# Substitutions in a nanobody directed at a Natrialbaceae DUF7344 protein

The target was a DUF7344 domain-containing protein from Natrialbaceae, a family of salt-loving archaea. The modelled site combined a helical surface of mixed polar and hydrophobic character with neighbouring strands and loops and the C-terminal tail.

Target sequence: MVFRCIWDMLDEIMAALANGHRRQLLVALLEHNPQEAVQTPEGVRVDGEQLANLQVEMYHNHLPRLEEAGFITWDREQHVVERGPQFEQIKPVLEVFEENANELPVDWP

Starting nanobody (VHH) sequence: QLQLVESGGGLVQAGGSMRLSCAASRNIRLVIVGWHRQAPGKQRELVAKIFDGSTTYADSVKGRFTISRDNTKNTVYLQMNSLKVEDTAVYYCAAGVWVWIVKYWGQGTQVTVSS

A model of the two together, with the target as the first chain:
Amino acid sequence: MVFRCIWDMLDEIMAALANGHRRQLLVALLEHNPQEAVQTPEGVRVDGEQLANLQVEMYHNHLPRLEEAGFITWDREQHVVERGPQFEQIKPVLEVFEENANELPVDWP
Amino acid sequence: QLQLVESGGGLVQAGGSMRLSCAASRNIRLVIVGWHRQAPGKQRELVAKIFDGSTTYADSVKGRFTISRDNTKNTVYLQMNSLKVEDTAVYYCAAGVWVWIVKYWGQGTQVTVSS
């Protein structure tokens, strides 16, 4: 029996939740699975600097991090994100937060 | 689930102004929110979208419409000035976690511009 997996998973869960973009995605996956990524027709530049920065952050930081932890699986060619093999470990934590959302800071998720 | 409720539509004379509101059921600070419209017999089209102060407008509304956000009220607004009969449509609020992944839609609000 591997207690290390349990301890490692809690730290990974809390690390995943330490960023607003990752929280928004994980809550969306709790509500909808699979999450059908909307492909832009050209798969191309987002208008505005802040939207372009978001796309870069998601593709190069947040999605890879969540995938490495196993919380999502990500088809880069089809732009589809789904619950990953470890999602069942973070799901109860997300549910507790969602059930108590009125008691959380106003910027939850 | 994120719910979106539009309000503020109605009848207005050409050249007039109108403000639409979209109230979100939860925090939208990190959410892309936009307005789409669908005129009779036409496909739904993007009108404007906003993320963290960054805005995008359809060419047909640039200079006349302004999208804005009040994060304290989780509400997005569309100020429509110099309205034309061609702006007549059902206007839908839409939100996405990112432009690529998830979209939520409101029920729509009718805007009718009379000559």

All structures and binding outcomes described here came from prediction, and none was measured. Residues were numbered sequentially along each chain, without an antibody numbering scheme. Each mutant was built on and compared with the baseline, meaning the best design up to that point, and every substitution was in the nanobody.

## CDR2 and the rim of the site

Mutant 1 combined Asp52Asn in CDR2 with Tyr104Met in CDR3, and its predicted binding was weaker. In the starting design, Asp52 lay against target Gln50 and formed a backbone hydrogen bond to it, while Tyr104 hydrogen-bonded to target Glu31 and rested on His32. The mutant could not be placed reliably. Methionine lacks both the hydroxyl and the ring of tyrosine, a plausible cost, although the two substitutions were not separated.

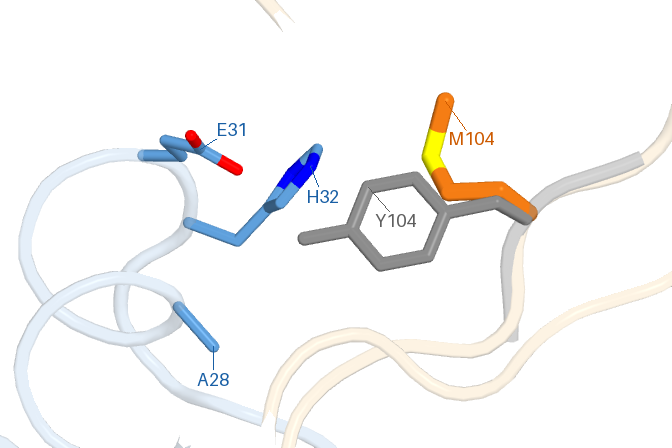
Tyr104Met near target Ala28, Glu31 and His32, with the mutant laid onto the earlier pose, the old side chain in gray, the new one in orange and target residues in blue. Dashes in these pictures mark polar contacts in a single prediction; only those that persist from model to model count as bonds in the text.

Mutant 2, Tyr57Phe in CDR2, was predicted to be tolerated, with no clear gain. Neither ring made a lasting contact with the target, so the hydroxyl appeared to contribute little. Nearby, binder Ser54 exchanged its packing against target Gln50 for a hydrogen bond. The starting design remained the baseline.

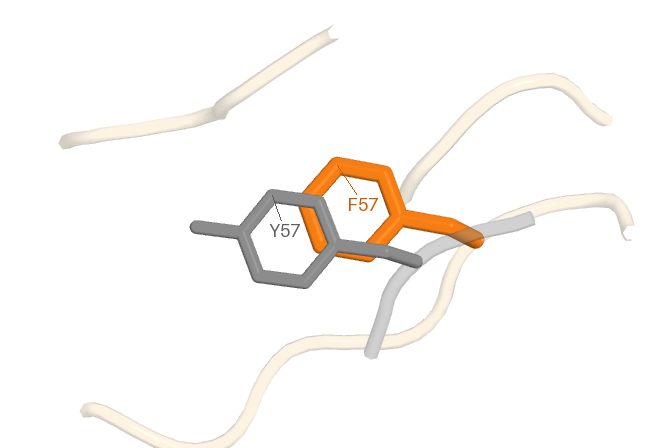
Tyr57Phe, with no target residue near enough to be drawn.

Mutant 3 paired Arg29Trp in CDR1 with Phe51Tyr in CDR2 and came out behind in the prediction. Arg29 had been close to the like-charged target Arg23, and Phe51 had nestled among target His21, Gln50, Leu51 and Leu54. No dependable pose emerged. Any relief of charge repulsion may have been outweighed by the bulk of tryptophan, or by the cost of bringing a hydroxyl next to leucines.

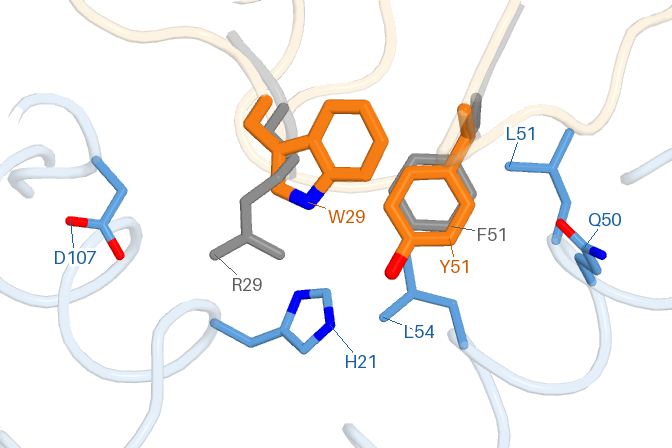
Phe51Tyr and Arg29Trp with target His21, Gln50, Leu51, Leu54 and Asp107.

## CDR1 and the neighbouring loops

Predicted affinity was lower for mutant 4, Asn27Ser in CDR1. The asparagine had reached the target's tail, hydrogen-bonding to the backbone of Val106 and lying against Asp107. Serine is also polar but may be too short to span that gap, although the mutant's position was too uncertain to confirm this.

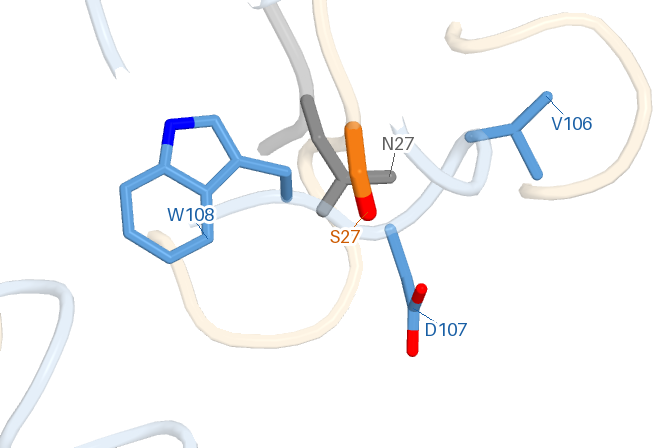
Asn27Ser with target Val106, Asp107 and Trp108.

With Val31Leu in CDR1, the modelled interface of mutant 5 improved. Valine had only grazed target Gln24, whereas the longer leucine packed against it. Elsewhere, binder Asn27 and Ser54 gained hydrogen bonds to the backbones of target Asp107 and Gln50, respectively, and binder Trp98 met target Gln55. The extra reach probably filled a small gap and helped the loops settle. This mutant became the baseline.

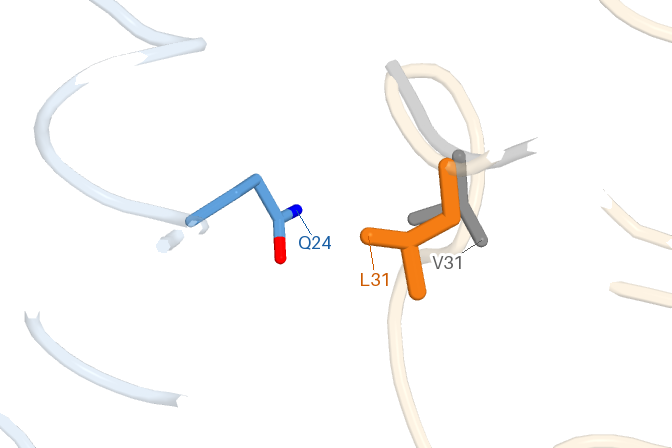
Val31Leu with target Gln24.

Mutant 6, Ile101Glu in CDR3, was predicted to be severely damaging. In the new baseline, isoleucine only brushed target Val38 and Thr40, so lost packing hardly explained the size of the effect, and the mutant had no reliable pose. A carboxylate may have been costly to strip of water, or unwelcome near an acidic target.

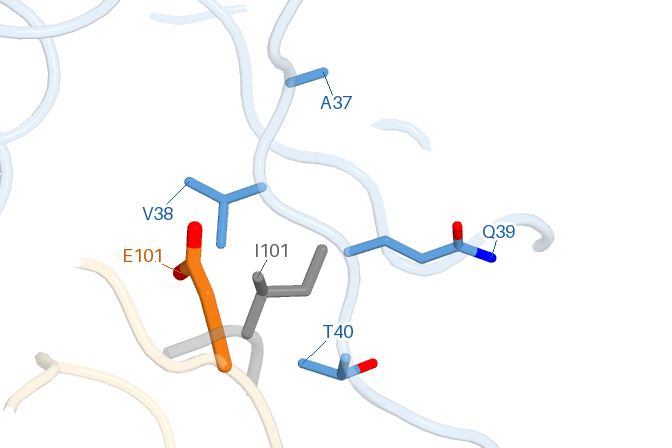
Ile101Glu, laid onto the earlier pose, with target Ala37, Val38, Gln39 and Thr40.

Mutant 7 carried Leu31Asn in CDR1 and Phe51Val in CDR2, and predicted binding was far weaker. The first substitution replaced the leucine against target Gln24 with a polar amide. The second removed the ring that spanned target His21, Gln50, Leu51 and Leu54. No convincing complex was obtained, and loss of nonpolar packing at either position could have contributed.

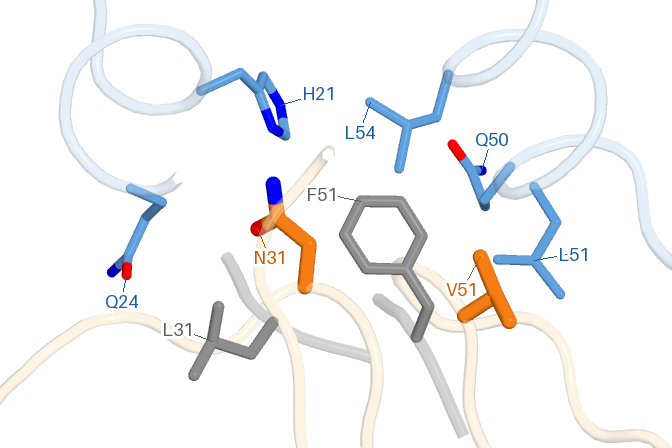
Phe51Val and Leu31Asn, laid onto the earlier pose, with target His21, Gln24, Gln50, Leu51 and Leu54.

Mutant 8, Asn27Glu in CDR1, came out far behind in the prediction. The baseline asparagine lay against target Asp107 and hydrogen-bonded to its backbone. Glutamate would bring a negative charge beside that aspartate, and its charged side chain cannot donate a hydrogen bond. The pose was unresolved, but together with the serine result this suggested a preference for a neutral amide of the original length.

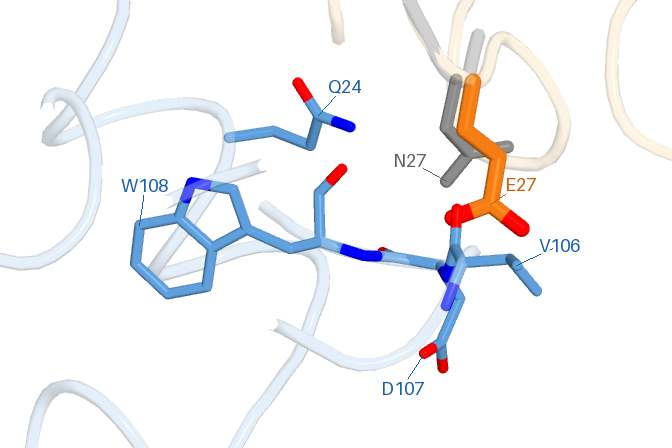
Asn27Glu, laid onto the earlier pose, with target Gln24, Val106, Asp107 and Trp108.

## CDR3 and the helical face

In mutant 9, which combined Val97Tyr and Lys103Phe in CDR3, the modelled interface deteriorated. Tyr97 kept valine's contacts with target Gln24 and Leu25, hydrogen-bonded to their backbones and reached Ala28. Phe103 lay against target Leu25, giving up the lysine's packing on Ala28 and His32 and its backbone hydrogen bond to His32. Binder Leu46 and Thr56 gained contact with target Val44, but binder Trp98 parted from target Gln55 and Tyr59, and Ser54 lost its bond to the target Gln50 backbone. The added rings may have made their contacts at the expense of the overall fit.

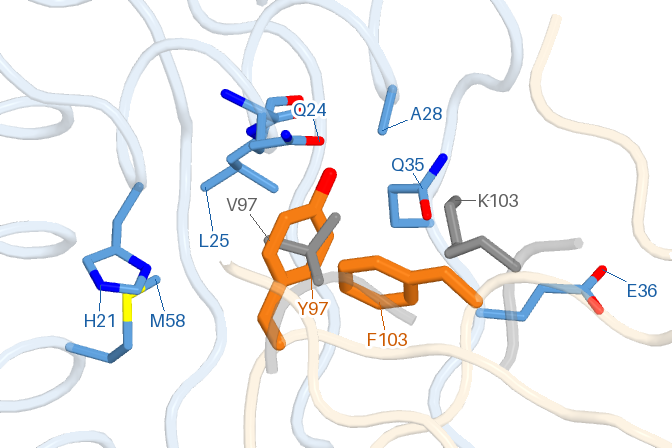
Val97Tyr and Lys103Phe with target His21, Gln24, Leu25, Ala28, Gln35, Glu36 and Met58.

Predicted affinity was much lower for mutant 10, with Leu31Ile in CDR1 and Tyr104Leu in CDR3. Leu31 had rested on target Gln24, while Tyr104 had covered target Ala28 and Glu31 and hydrogen-bonded to the latter. The mutant could not be positioned with confidence. Isoleucine branches closer to the backbone than leucine, and leucine cannot replace a tyrosine's hydroxyl, so either change could have been responsible.

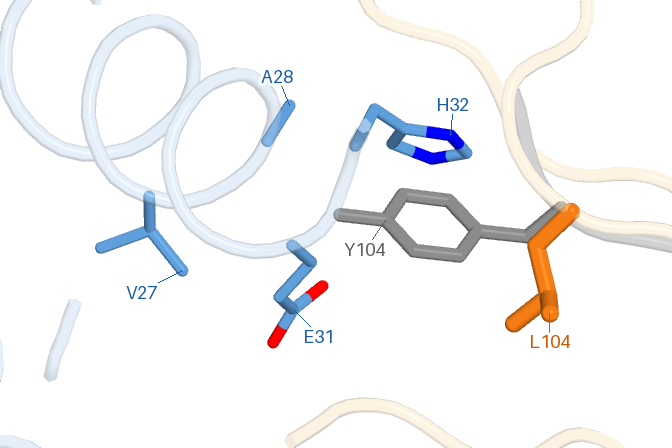
Tyr104Leu, laid onto the earlier pose, with target Val27, Ala28, Glu31 and His32.

Mutant 11, Trp100Arg in CDR3, showed far weaker predicted binding. The indole had packed against target Thr40 and Leu63, and no trustworthy pose remained without it. Arginine is also large, but it is flexible and charged, which suggested that the broad aromatic surface mattered more than size alone.

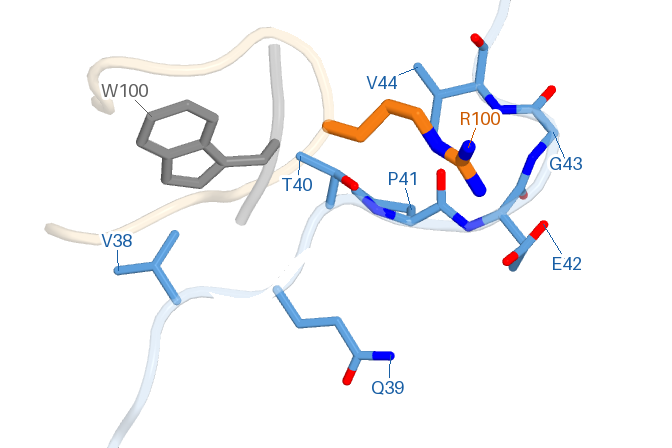
Trp100Arg, laid onto the earlier pose, with the target segment from Val38 to Val44.

Mutant 12 joined Thr56Val in CDR2 to Ile101Val in CDR3 and came out level in the prediction. Position 56 moved from target Asp47 to Val44 and Val46, natural partners for a nonpolar side chain. Position 101 stayed marginal, skimming target Gln35 in place of Val38 and Thr40. Because the nanobody also adopted a different pose, these shifts could not be read as purely local effects. The baseline was kept.

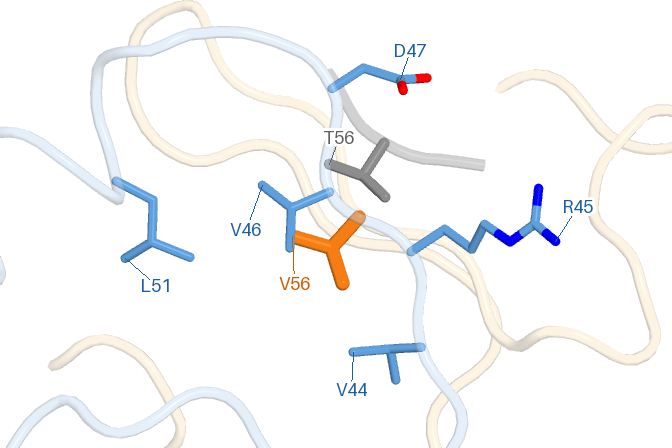
Thr56Val with target Val44, Arg45, Val46, Asp47 and Leu51.

The pairing of Arg29Pro in CDR1 with Val97Tyr in CDR3, in mutant 13, was predicted to be highly damaging. In this baseline, Arg29 formed a salt bridge with target Asp107, and Val97 sat against target Gln24 and Leu25. Proline removes the charge and constrains the backbone, while tyrosine may have crowded the helix. With no reliable pose, the loss could not be divided between them.

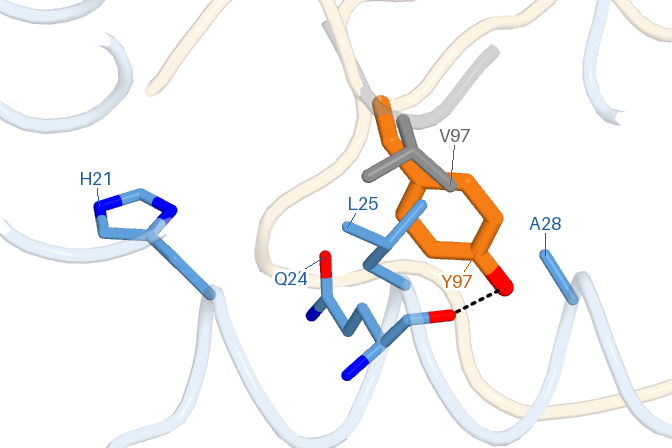
Val97Tyr with target His21, Gln24, Leu25 and Ala28.

Mutant 14 carried Val99Thr and Lys103Ser in CDR3, and predicted binding was far stronger. Position 99 moved from target Val46 to Gln55, while position 103 left target Ala28 and His32 to hydrogen-bond with Gln35. Binder Trp98 gained packing on target Val81, Trp100 formed a main-chain hydrogen bond with target Val38, and Ile101 met target Glu36.

The gain came despite losses in CDR1, where the salt bridges from Arg26 to target Glu31 and from Arg29 to target Asp107 disappeared, as did the bond from Asn27 to the Asp107 backbone. Small hydroxyl-bearing residues may have let CDR3 seat better, although neither substitution was tested alone. Both were carried into the new baseline.

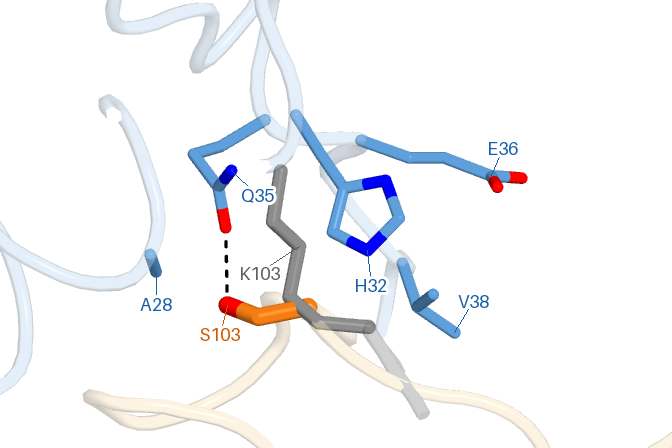
Lys103Ser with target Ala28, His32, Gln35, Glu36 and Val38.

The modelled interface deteriorated sharply in mutant 15, which carried only Phe51Val in CDR2. Phenylalanine had bridged target His21 on one helix and Gln50, Leu51 and Leu54 on another, whereas valine reached only Leu51. Binder Ser54 lost its packing on target Gly48 and Leu51, and Thr99 lost target Gln55. The return of the salt bridge from binder Arg26 to target Glu31 did not compensate. The ring thus appeared to be an anchor, and its removal could account for much of the loss in mutant 7.

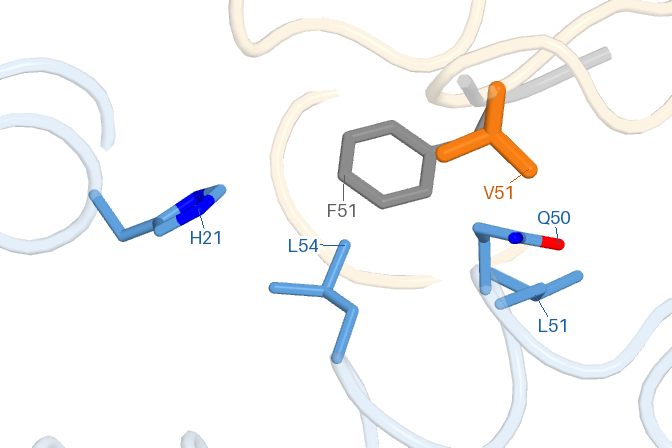
Phe51Val with target His21, Gln50, Leu51 and Leu54.

## The target's strands and the loop between them

Mutant 16, Ile101Arg in CDR3, had lower predicted affinity. In this baseline, isoleucine lay along the target strand formed by Gln35, Glu36 and Ala37. Arginine formed no salt bridge with Glu36. The nanobody instead took up another pose, in which the new side chain only glanced off target Gln24 and Leu54. As with glutamate, a long charged residue seemed hard to accommodate here.

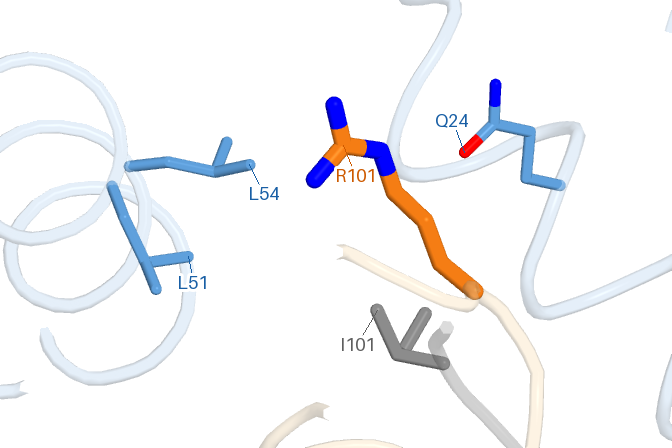
Ile101Arg, with the old binder laid onto the new pose, near target Gln24, Leu51 and Leu54.

Mutant 17 combined Thr56Val and Tyr57Phe in CDR2 and came out ahead in the prediction. Replacing threonine's hydroxyl with a methyl group extended the packing from target Val44 to include Val46. Tyr57 had been only loosely associated with target Gly43, Val44 and Arg45, whereas Phe57 formed a backbone-to-backbone hydrogen bond with Arg45. Binder Ser54 also gained a bond to the backbone of target Leu51.

These contacts suggested that CDR2 had drawn closer to the target strand. Each substitution had appeared earlier in a neutral mutant, so the benefit may have depended on their pairing or on the altered CDR3. Both entered the baseline.

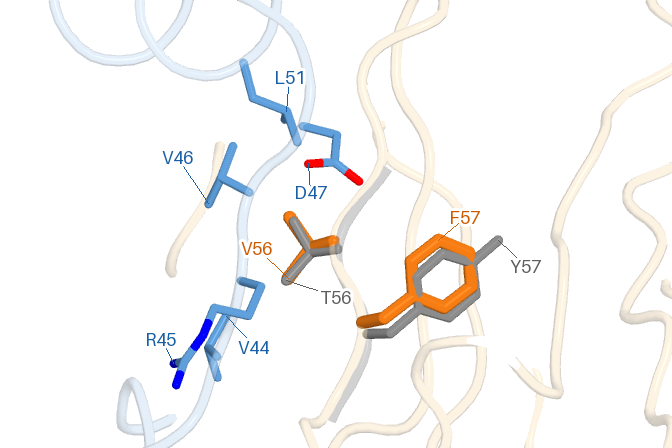
Thr56Val and Tyr57Phe with target Val44, Arg45, Val46, Asp47 and Leu51.

Predicted binding was stronger for mutant 18, Ile101Ser in CDR3. Serine gave up isoleucine's packing along target Gln35 to Ala37 and kept only faint contact with Glu36 and Ala37. The gains lay elsewhere: binder Trp98 reached target Ala37, Thr99 hydrogen-bonded to the backbone of target Leu51, and Asn27 bonded to target Asp107. Contacts from binder Trp98 to target Leu63 and from Val102 to target Val38 were lost. A small uncharged residue may have left its neighbours room to settle, consistent with the poor results for glutamate and arginine. This mutant became the baseline.

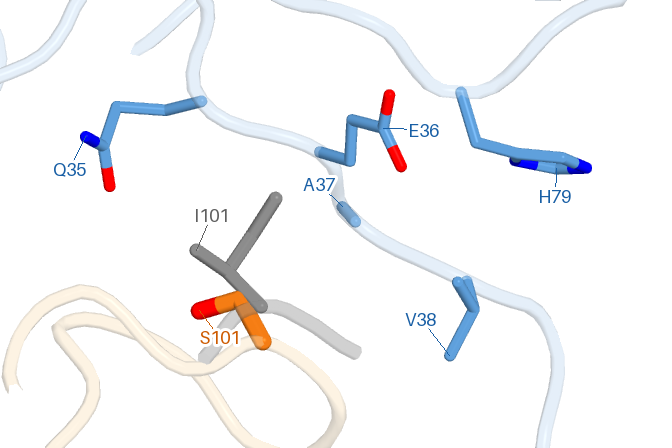
Ile101Ser with target Gln35, Glu36, Ala37, Val38 and His79.

Mutant 19, with Gly53Glu and Ala58His in CDR2, left predicted affinity essentially unchanged. Position 53 remained at the fringe of target Asp47 and Gln50, and position 58 at the fringe of target Gly43 and Val44, with histidine also approaching Glu42. The bond from binder Asn27 to target Asp107 was lost. Both positions appeared peripheral enough to accept larger side chains without benefit, and neither substitution was retained.

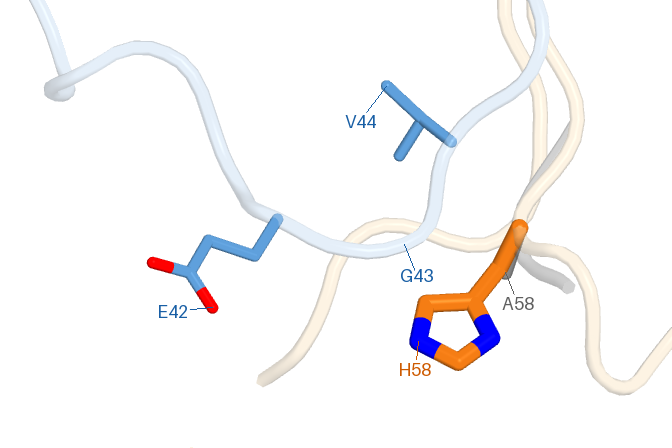
Ala58His with target Glu42, Gly43 and Val44.

## The interface as a whole

The best design overall was mutant 18, which carried Val31Leu, Thr56Val, Tyr57Phe, Val99Thr, Ile101Ser and Lys103Ser. Its predicted binding was far stronger than that of the starting nanobody, and its interface was modelled with confidence.

Final nanobody sequence: QLQLVESGGGLVQAGGSMRLSCAASRNIRLLIVGWHRQAPGKQRELVAKIFDGSTVFADSVKGRFTISRDNTKNTVYLQMNSLKVEDTAVYYCAAGVWTWSVSYWGQGTQVTVSS

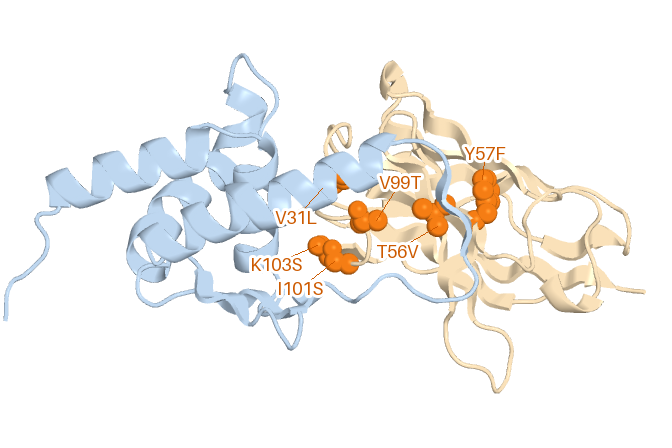
The whole final complex, with the target in pale blue, the binder in pale orange and side chains that differ from the start as orange spheres.

The predictions favored a binder built around aromatic anchors. Phe51 bridged the target helices, and Trp100 covered the target loop from Val38 to Pro41. Trp98 sat among target Leu25, Ala37, Met58 and Val81, although its importance was inferred from contacts alone. Around these, the preferred residues were leucine at 31 against target Gln24 and asparagine at 27 beside target Asp107. Valine at 56 and phenylalanine at 57 were favored as a pair, where CDR2 met the target strand through nonpolar packing and backbone hydrogen bonds. In CDR3, small uncharged polar residues were favored at 101 and, together, at 99 and 103, which hydrogen-bonded to target Gln55 and Gln35, respectively.

The predictions disfavored shrinking Phe51 to valine, replacing Trp100 with arginine, exchanging Asn27 for a shorter or acidic residue, and placing either charge at 101. Tyrosine at 97 and replacements of Arg29 or Tyr104 also accompanied weaker predicted binding, but only in double mutants, so the case for avoiding them was less certain.